# Reading a Basic, Nonpolar Face of Guanylate Kinase

The surface of guanylate kinase that this binder covers combines a nonpolar strand, a cluster of tyrosines and a rim rich in arginine and lysine. The enzyme transfers a phosphate from ATP to GMP. The binder is a 94-residue miniprotein. Structures and outcomes alike were computed by a model that predicts complexes and rates their interfaces; nothing was measured, and whether any design really binds is unknown.

Target, guanylate kinase: MSLLVIMGKSASGKDLVVNELIKKHDYKKLVAYTTRPMRDDEKQDATYHFISEEEFIGKIKDDFFAEYRKYLTVKGIWYYGSAKEDCGTDDKLIAILPPEGVESLKSKGINPTVIYLYSNQATIKNRLAKRGDDKDEAERRMKADNTDFRRAEMLADRIVYNNGNKSLEEVVDEIAKWGGALT

Starting binder, the first template: QEEEEAERELAELFRGVDEVIVRDADDPDGERPLARVEIVPDPDDEDGEPVYLITGPNPRISDRQLLRAARRAPAIRAQDPDLDTVEVVADLNQ

In silico complex, binder last:
Amino acid sequence: MSLLVIMGKSASGKDLVVNELIKKHDYKKLVAYTTRPMRDDEKQDATYHFISEEEFIGKIKDDFFAEYRKYLTVKGIWYYGSAKEDCGTDDKLIAILPPEGVESLKSKGINPTVIYLYSNQATIKNRLAKRGDDKDEAERRMKADNTDFRRAEMLADRIVYNNGNKSLEEVVDEIAKWGGALT
Amino acid sequence: QEEEEAERELAELFRGVDEVIVRDADDPDGERPLARVEIVPDPDDEDGEPVYLITGPNPRISDRQLLRAARRAPAIRAQDPDLDTVEVVADLNQ
Repeated sequence: MSLLVIMGKSASGKDLVVNELIKKHDYKKLVAYTTRPMRDDEKQDATYHFISEEEFIGKIKDDFFAEYRKYLTVKGIWYYGSAKEDCGTDDKLIAILPPEGVESLKSKGINPTVIYLYSNQATIKNRLAKRGDDKDEAERRMKADNTDFRRAEMLADRIVYNNGNKSLEEVVDEIAKWGGALT
Repeated sequence: QEEEEAERELAELFRGVDEVIVRDADDPDGERPLARVEIVPDPDDEDGEPVYLITGPNPRISDRQLLRAARRAPAIRAQDPDLDTVEVVADLNQ
């Protein structure tokens, strides 16, 4: 299996890292499915496969997904999921998944290379403060992350540290080395 | 009017309720709830407002029933504002 999965808390730098891996190490984004409405700046079958709730539920019944999750948002319940077919290819795919998505993959016997991009609490707090985030909002985001990531170390094949003492290039190269070594 | 009240109740949920445990009205003290609703980062904007992950949903509870139950959490929390986790019951016969 060639799928590389990045887990990381908010402000861990995972989006930048994933973008660099796609740009410089020939990874392709795994395009997930969602029932969230497509936004004006998004593109069908590129950002997501945007589908109806009825279609998503039908795909669940057909055992189409390797993992899926549902979220309660201010707009209601939205579904997200990754196709089984995408998890079994020889393509060099990369995805960001939360820990619950990784748990779902593993429960189905699908074992991608999983990297936990780790930043300690002080680093995350400092990055949120530098963005000008309100203190109470930053605290709530950190609490949400702590809840979501309580089992992340047990799920990861490797922990890659991003506490500000490595350049983006060094972090990216370390992940690319692990992605190549573990496939 | 009922939609407006439901939207207001849902908005109140996002103002401070961190976790909702949804229990079966027929088994409210059971060890296995019908669902958990936990605060997590937004999968499309992890640096923005959090959303709630729905975990362990028993197949017997519909999304509509789950939403109806979860919307009652803010009123319960208002009676005890220090609650991080609010328990609600769902009547699956409705």

On the target, the strand residues K70, Y71, L72, T73 and I77 form the middle of the site. Y48 and Y80 lie beside R36, while K14, R131, R140, R141 and K143 supply positive charge. E53, E100, D145 and D148 add acidic spots.

The binder met this surface with two helices, two strands and their connecting loops. Its L10 and F14 (helix 1) packed against target L72 and V74. Strand 3 paired with the target strand through the backbones of Y52 and I54. Acidic D44, E46 and D47, in a loop, faced target R36, K14 and R131.

## L10->S, I39->P, P41->V, L53->F

This candidate changed helix 1, strand 2, the following loop and strand 3. It ranked far worse, and the template stood. L10 had packed on target L72 and V74, I39 on R140 and A144, P41 on A144, D145 and D148, and L53 on R69, Y71 and E100. The model could not place the variant dependably, so its new contacts cannot be read. One likely factor is that serine, small and polar, is a poor replacement for leucine against L72 and V74.

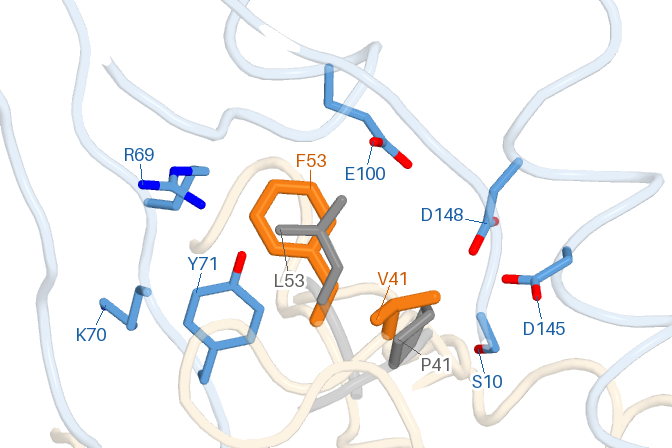
Close-up of L53->F and P41->V, with the old side chains gray, the new ones orange and target residues including R69, Y71, E100 and D145 blue. In every panel, a dashed line is a polar contact in that particular model; the text counts only contacts that most of the models share.

## G16->E, I39->D, V40->L, D44->W

The next candidate altered the end of helix 1, two neighbors in strand 2 and the acidic loop. A large predicted loss followed, leaving the template unchanged. Binder D44 had formed a salt bridge with target R36 and hydrogen bonds to Y48 and Y80. V40 had packed on Y71 and D148, I39 on R140 and A144, and G16 had only grazed R140. No trustworthy arrangement emerged. Tryptophan is uncharged, so it could not have replaced the ion pair with R36, which may have contributed.

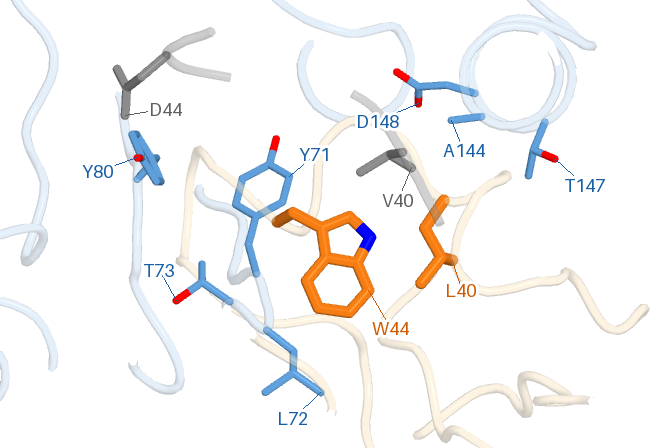
Close-up of D44->W and V40->L, the variant laid onto the earlier design's pose, near target Y71, Y80 and D148.

## L13->W, G16->E, P43->Y, L53->D

Here the changes fell in helix 1, the loop after strand 2, and strand 3. Predicted binding was far weaker, and the template was kept. L13 and G16 had made only slight contact, with target L72 and R140 respectively. P43 had packed on Y71 and Y80, and L53 on R69, Y71 and E100. The variant's position was too uncertain to interpret. An inference is that aspartate at 53 gave up leucine's nonpolar packing and put a negative charge near E100.

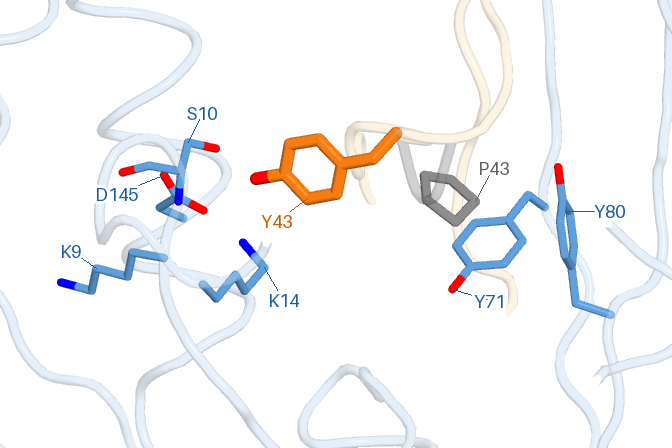
Close-up of P43->Y, the variant laid onto the earlier design's pose, near target Y71 and Y80.

## D44->Q, E46->Q, Y52->T, L53->Q

Two loop acids and two strand 3 residues changed together. The candidate ranked far worse, so the template remained in place. D44 had paired with target R36, and E46 with K14; E46 also gave a backbone hydrogen bond to S10. Y52 had packed on L72 and hydrogen-bonded to R140, besides its backbone pairing with L72. The predicted placement was unreliable. Glutamine can hydrogen-bond but carries no charge, so losing both ion pairs probably hurt, though the strand changes could matter as much.

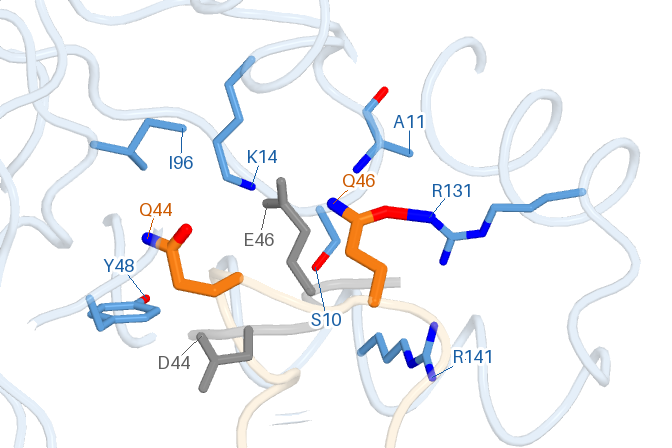
Close-up of E46->Q and D44->Q, near target K14, Y48 and R131.

## E46->P, V51->A, I54->A, D63->E

This candidate trimmed two strand 3 side chains, replaced a loop acid and lengthened an acid on helix 2. It brought a large predicted loss; the template stayed. P46 still packed on target S10 but lost the salt bridge with K14 and the backbone hydrogen bond to S10. A51 no longer packed on T73. A54 kept its backbone pairing with K70, yet its side chain lost K70, L72 and I77. E63 retained the K70 salt bridge but not the hydrogen bond to Y79.

The whole binder also shifted: E2 and A6 reached target Y161, N163 and Y118, while L10 and F14 lost V74. Alanine's smaller nonpolar surface may have loosened the strand's hold.

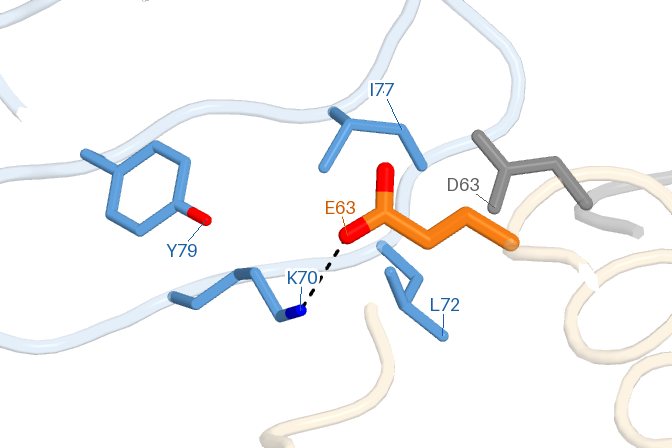
Close-up of D63->E, the old binder laid onto the new pose, near target K70, L72, I77 and Y79.

## D18->E, G48->W, P50->Y, L53->F

Three loop positions and one strand 3 position changed. The candidate ranked far worse, and the template carried on. D18 had formed salt bridges with target R140 and K143. G48 had offered a backbone hydrogen bond to R141, P50 had packed on A144, and L53 on R69, Y71 and E100. The model settled on no credible arrangement. All four replacements were larger than the originals, so crowding is a reasonable suspicion, but no one change can be blamed.

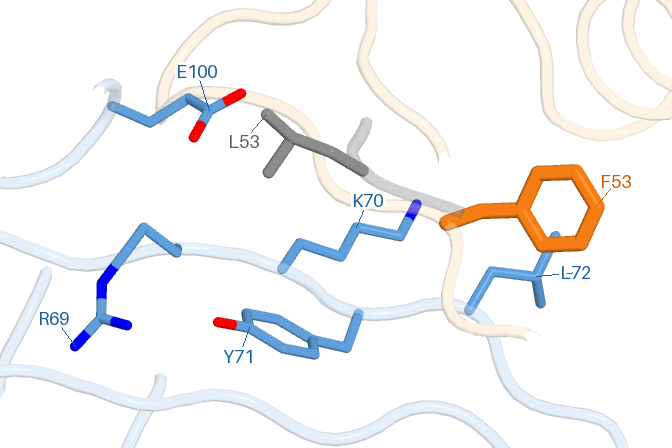
Close-up of L53->F, near target R69, Y71 and E100.

## L10->Y, G16->Q, I54->V, D63->V

Both helices and strand 3 were altered. Predicted binding was far weaker, and the template held its place. Y10 still packed on target L72 but lost V74. V54 kept its backbone pairing with K70 and its packing on K70 and L72, but not on I77. V63 still touched I77, without D63's salt bridge to K70 or hydrogen bond to Y79. Unchanged L67 also lost L72 and I77. Valine cannot supply the polar contacts of aspartate, a plausible part of the loss.

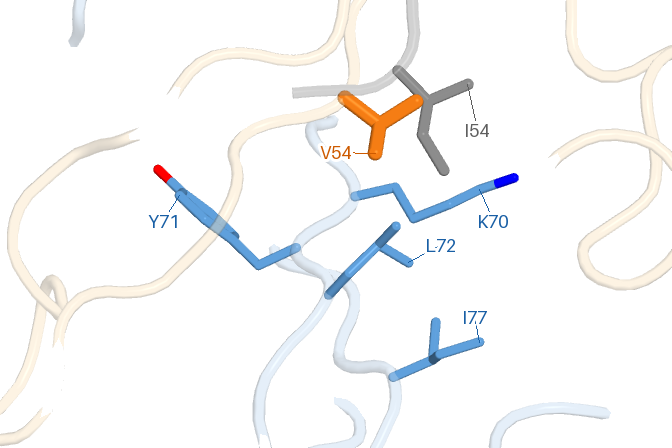
Close-up of I54->V, near target K70, Y71, L72 and I77.

## F14->R, R15->F, E46->H, I54->G

Here helix 1, the acidic loop and strand 3 changed at once. The result was a large predicted loss, with the template retained. F14 had packed on target L72, T73 and V74, and its backbone had hydrogen-bonded to R140. E46 had paired with K14, and I54 had packed on K70, L72 and I77. The new contacts could not be assigned with any confidence. Arginine at 14 exchanged an aromatic, nonpolar side chain for a positive charge near R140, which probably did not help.

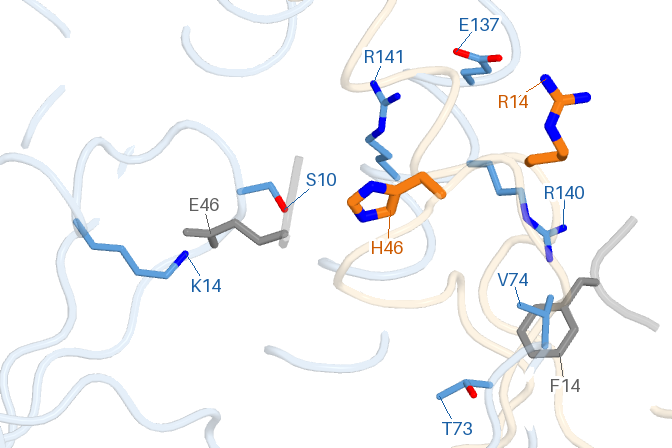
Close-up of E46->H and F14->R, the variant laid onto the earlier design's pose, near target K14, V74 and R140.

## F14->N, E49->L, D63->G, L67->K

This candidate changed one residue on helix 1, one in a loop and two on helix 2. It ranked far worse, and the template was not replaced. N14 had no lasting contact with the target. G63 only grazed I77, K67 only grazed L72, and L49 made a faint contact with V74. Elsewhere, D18 lost its salt bridge with R140 and I39 its packing there. Much nonpolar contact was gone, the likeliest reason for the drop, but it was lost at several positions together.

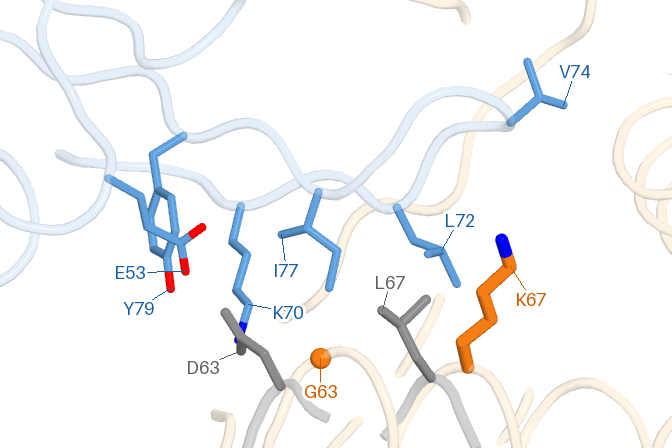
Close-up of D63->G and L67->K, near target E53, K70, L72, I77 and Y79.

## L10->V, I39->E, P41->N, D44->W

Helix 1, strand 2 and the loop beyond it all changed. Predicted binding was far weaker, so the template continued. Some contacts looked attractive: E39 formed a salt bridge with target R140, and N41 hydrogen-bonded to D145 and the backbone of R141. W44 packed on Y48, Y80 and I96 but lost the salt bridge with R36. V10 kept V74 but not L72, while D18 lost its salt bridge with R140. The missing charge at 44 may have mattered, though the contacts do not fully account for so large a loss.

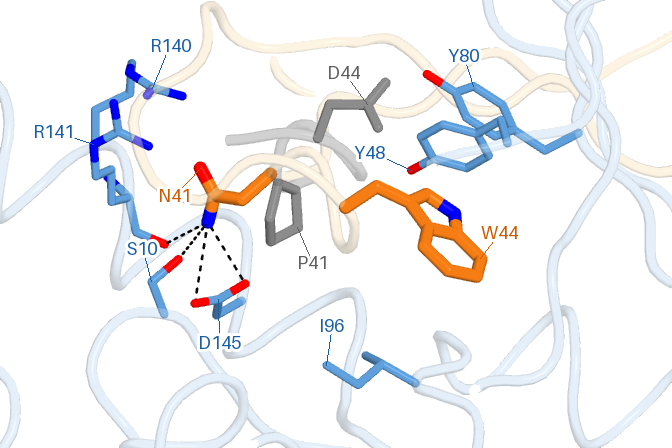
Close-up of D44->W and P41->N, near target Y48, Y80, I96, R141 and D145.

## R15->K, E49->A, L53->F, I54->N

Two light-contact positions changed alongside two strand 3 residues. The candidate ranked far worse, and the template persisted. R15 had barely met target R140, and E49 had sat near E137, an unfavorable pairing of like charges. L53 had packed on R69, Y71 and E100; I54 had packed on K70, L72 and I77 while its backbone paired with K70. The variant had no well-defined predicted position. Polar asparagine was probably a poor exchange for isoleucine's nonpolar side chain.

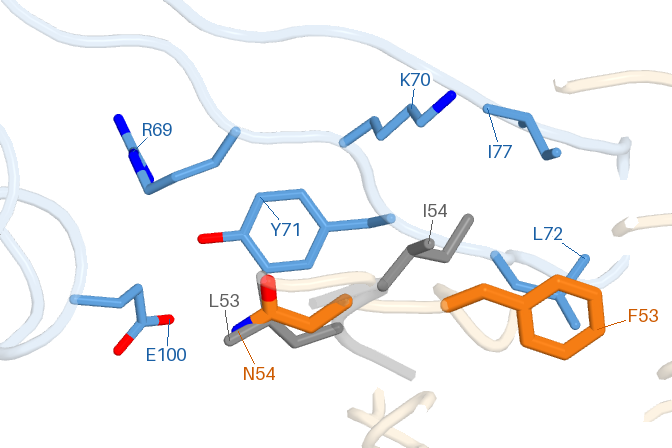
Close-up of L53->F and I54->N, the variant laid onto the earlier design's pose, near target K70, Y71, L72, I77 and E100.

## E38->D, P41->K, P50->A, D63->N

These changes touched strand 2, two loops and helix 2. They gave a large predicted loss, and the template was left as it was. E38 had formed a salt bridge with target R150, P41 had packed on A144, D145 and D148, and P50 on A144. D63 had contacted K70, I77 and Y79 while lying near the like charge of E53. The model again gave no dependable placement. The earlier contacts do not explain the failure: lysine at 41 might even have suited the nearby acids.

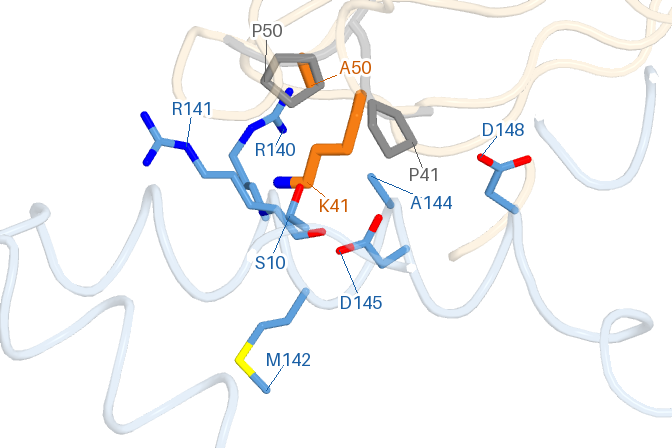
Close-up of P41->K and P50->A, near target A144, D145 and D148.

## V37->L, D63->N, L66->I, L67->R

One strand 2 residue and three on helix 2 changed. The candidate ranked better and became the new template. N63 hydrogen-bonded to target E53, K70 and Y79 and still packed on I77. L37 now packed on L72, and I66 on I77. R67 kept its packing on L72, lost I77, and gained a side-chain hydrogen bond to the backbone of V74. Unchanged E7 reached V74 and K75.

A neutral amide near E53 removes a clash of like charges, which may have helped. The same D63->N change had failed in other company, however, so the gain belongs to the group.

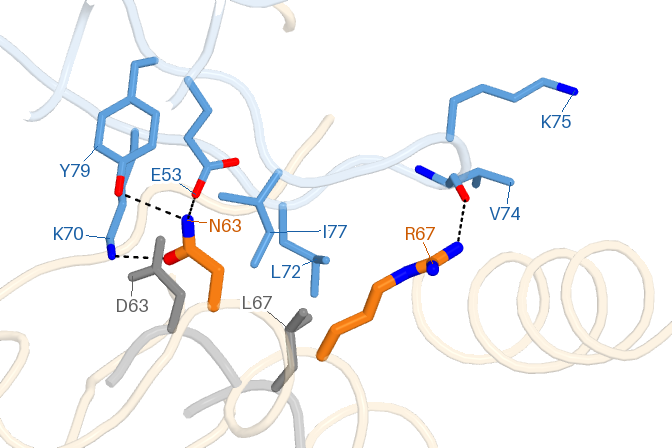
Close-up of D63->N and L67->R, near target E53, K70, L72, V74 and Y79.

## L10->I, A11->V, D44->N, P57->Y

Two helix 1 residues and two loop residues changed in the new template. This candidate ranked worse, so that template was kept. N44 preserved hydrogen bonds to target R36, Y48 and Y80 but lost the salt bridge with R36 and the packing on Y48. I10, V11 and Y57 touched the same residues as their predecessors. E7 lost its contacts with V74 and K75, including a salt bridge with K75. The missing charge at 44 is a likely contributor, not an isolated cause.

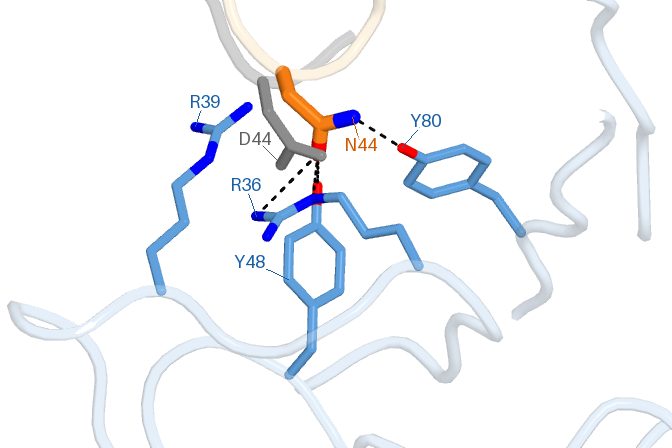
Close-up of D44->N, near target R36, Y48 and Y80.

## L10->S, F14->W, E46->R, I66->L

Changes to both helices were joined by a charge reversal in the loop. The candidate ranked worse, and the template survived. R46 lay near target K14, where E46 had formed a salt bridge, although its backbone hydrogen-bonded to S10. W14 lost T73 and the backbone hydrogen bond to R140. S10 and W14 barely reached V74, and L66 no longer packed on I77. Positive charge facing K14 probably weakened the interface, alongside the reduced helix contacts.

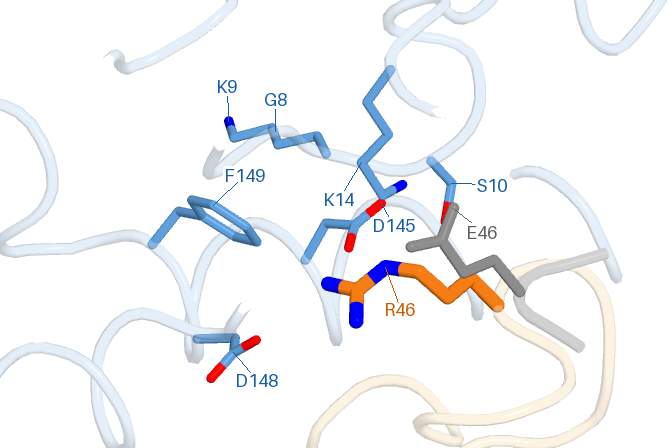
Close-up of E46->R, near target S10, K14 and D148.

## Q1->M, G16->A, I21->V, P74->A

The last candidate changed four positions with little or no contact with the target. It ranked better and replaced the template. A16 grazed target R140 just as G16 had, and the other three still touched nothing steadily. Nearby, F14 gained packing on L72, and the backbones of R15 and V17 gained hydrogen bonds to R140. Against that, G48 lost its backbone hydrogen bond to R141, and R67 its hydrogen bond to the backbone of V74. The contacts do not show which change produced the gain.

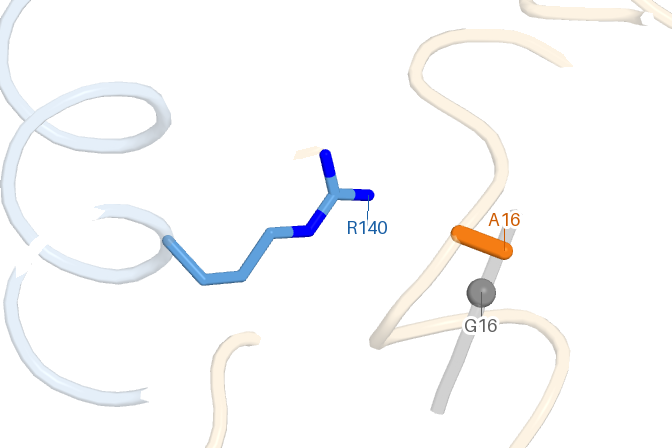
Close-up of G16->A, near target R140.

## The overall best

That last candidate was the best overall, ranking better than the starting design. It combined V37->L, D63->N, L66->I and L67->R with Q1->M, G16->A, I21->V and P74->A.

Final binder: MEEEEAERELAELFRAVDEVVVRDADDPDGERPLARLEIVPDPDDEDGEPVYLITGPNPRISNRQIRRAARRAAAIRAQDPDLDTVEVVADLNQ

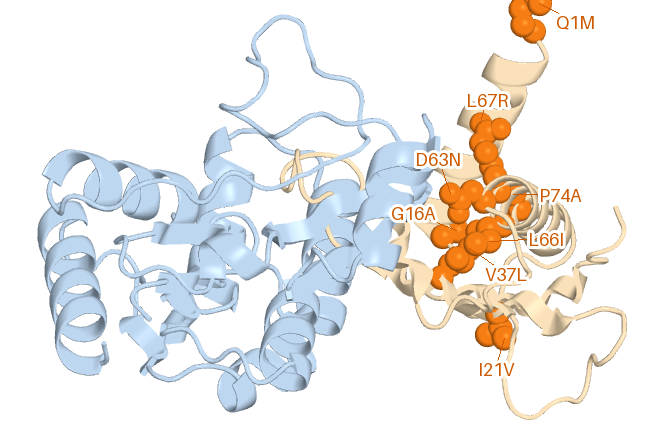
The whole final complex, with the target pale blue, the binder pale orange and the side chains that differ from the start shown as orange spheres.

## What this target wants from a binder

The predictions favor a nonpolar center. Binder L10 and F14 cover target L72, T73 and V74, while V51, L53 and I54 cover Y71 and its neighbors. Every replacement tried at these positions came in a candidate that ranked lower, including conservative ones, so keeping these side chains is the safer choice. None was tested alone.

Around that center, the predictions favor acids facing bases: D44 toward R36, E46 toward K14, D47 toward R131, and D18 toward R140 and K143. Neutral or positive replacements at 44 and 46 always accompanied a loss. D47 was never varied.

On helix 2, asparagine at 63, isoleucine at 66 and arginine at 67 worked as part of a set with leucine at 37. They suit a mixed patch of E53, K70, L72, I77 and Y79, but their separate effects remain unknown.

The advice, then, is to avoid polar side chains against the nonpolar strand, positive charge beside K14, and the loss of the acid facing R36. A new contact is not proof of improvement: E39 gained a salt bridge in a candidate that fell far behind. Nor are quiet positions irrelevant, since changes away from the interface accompanied a predicted gain.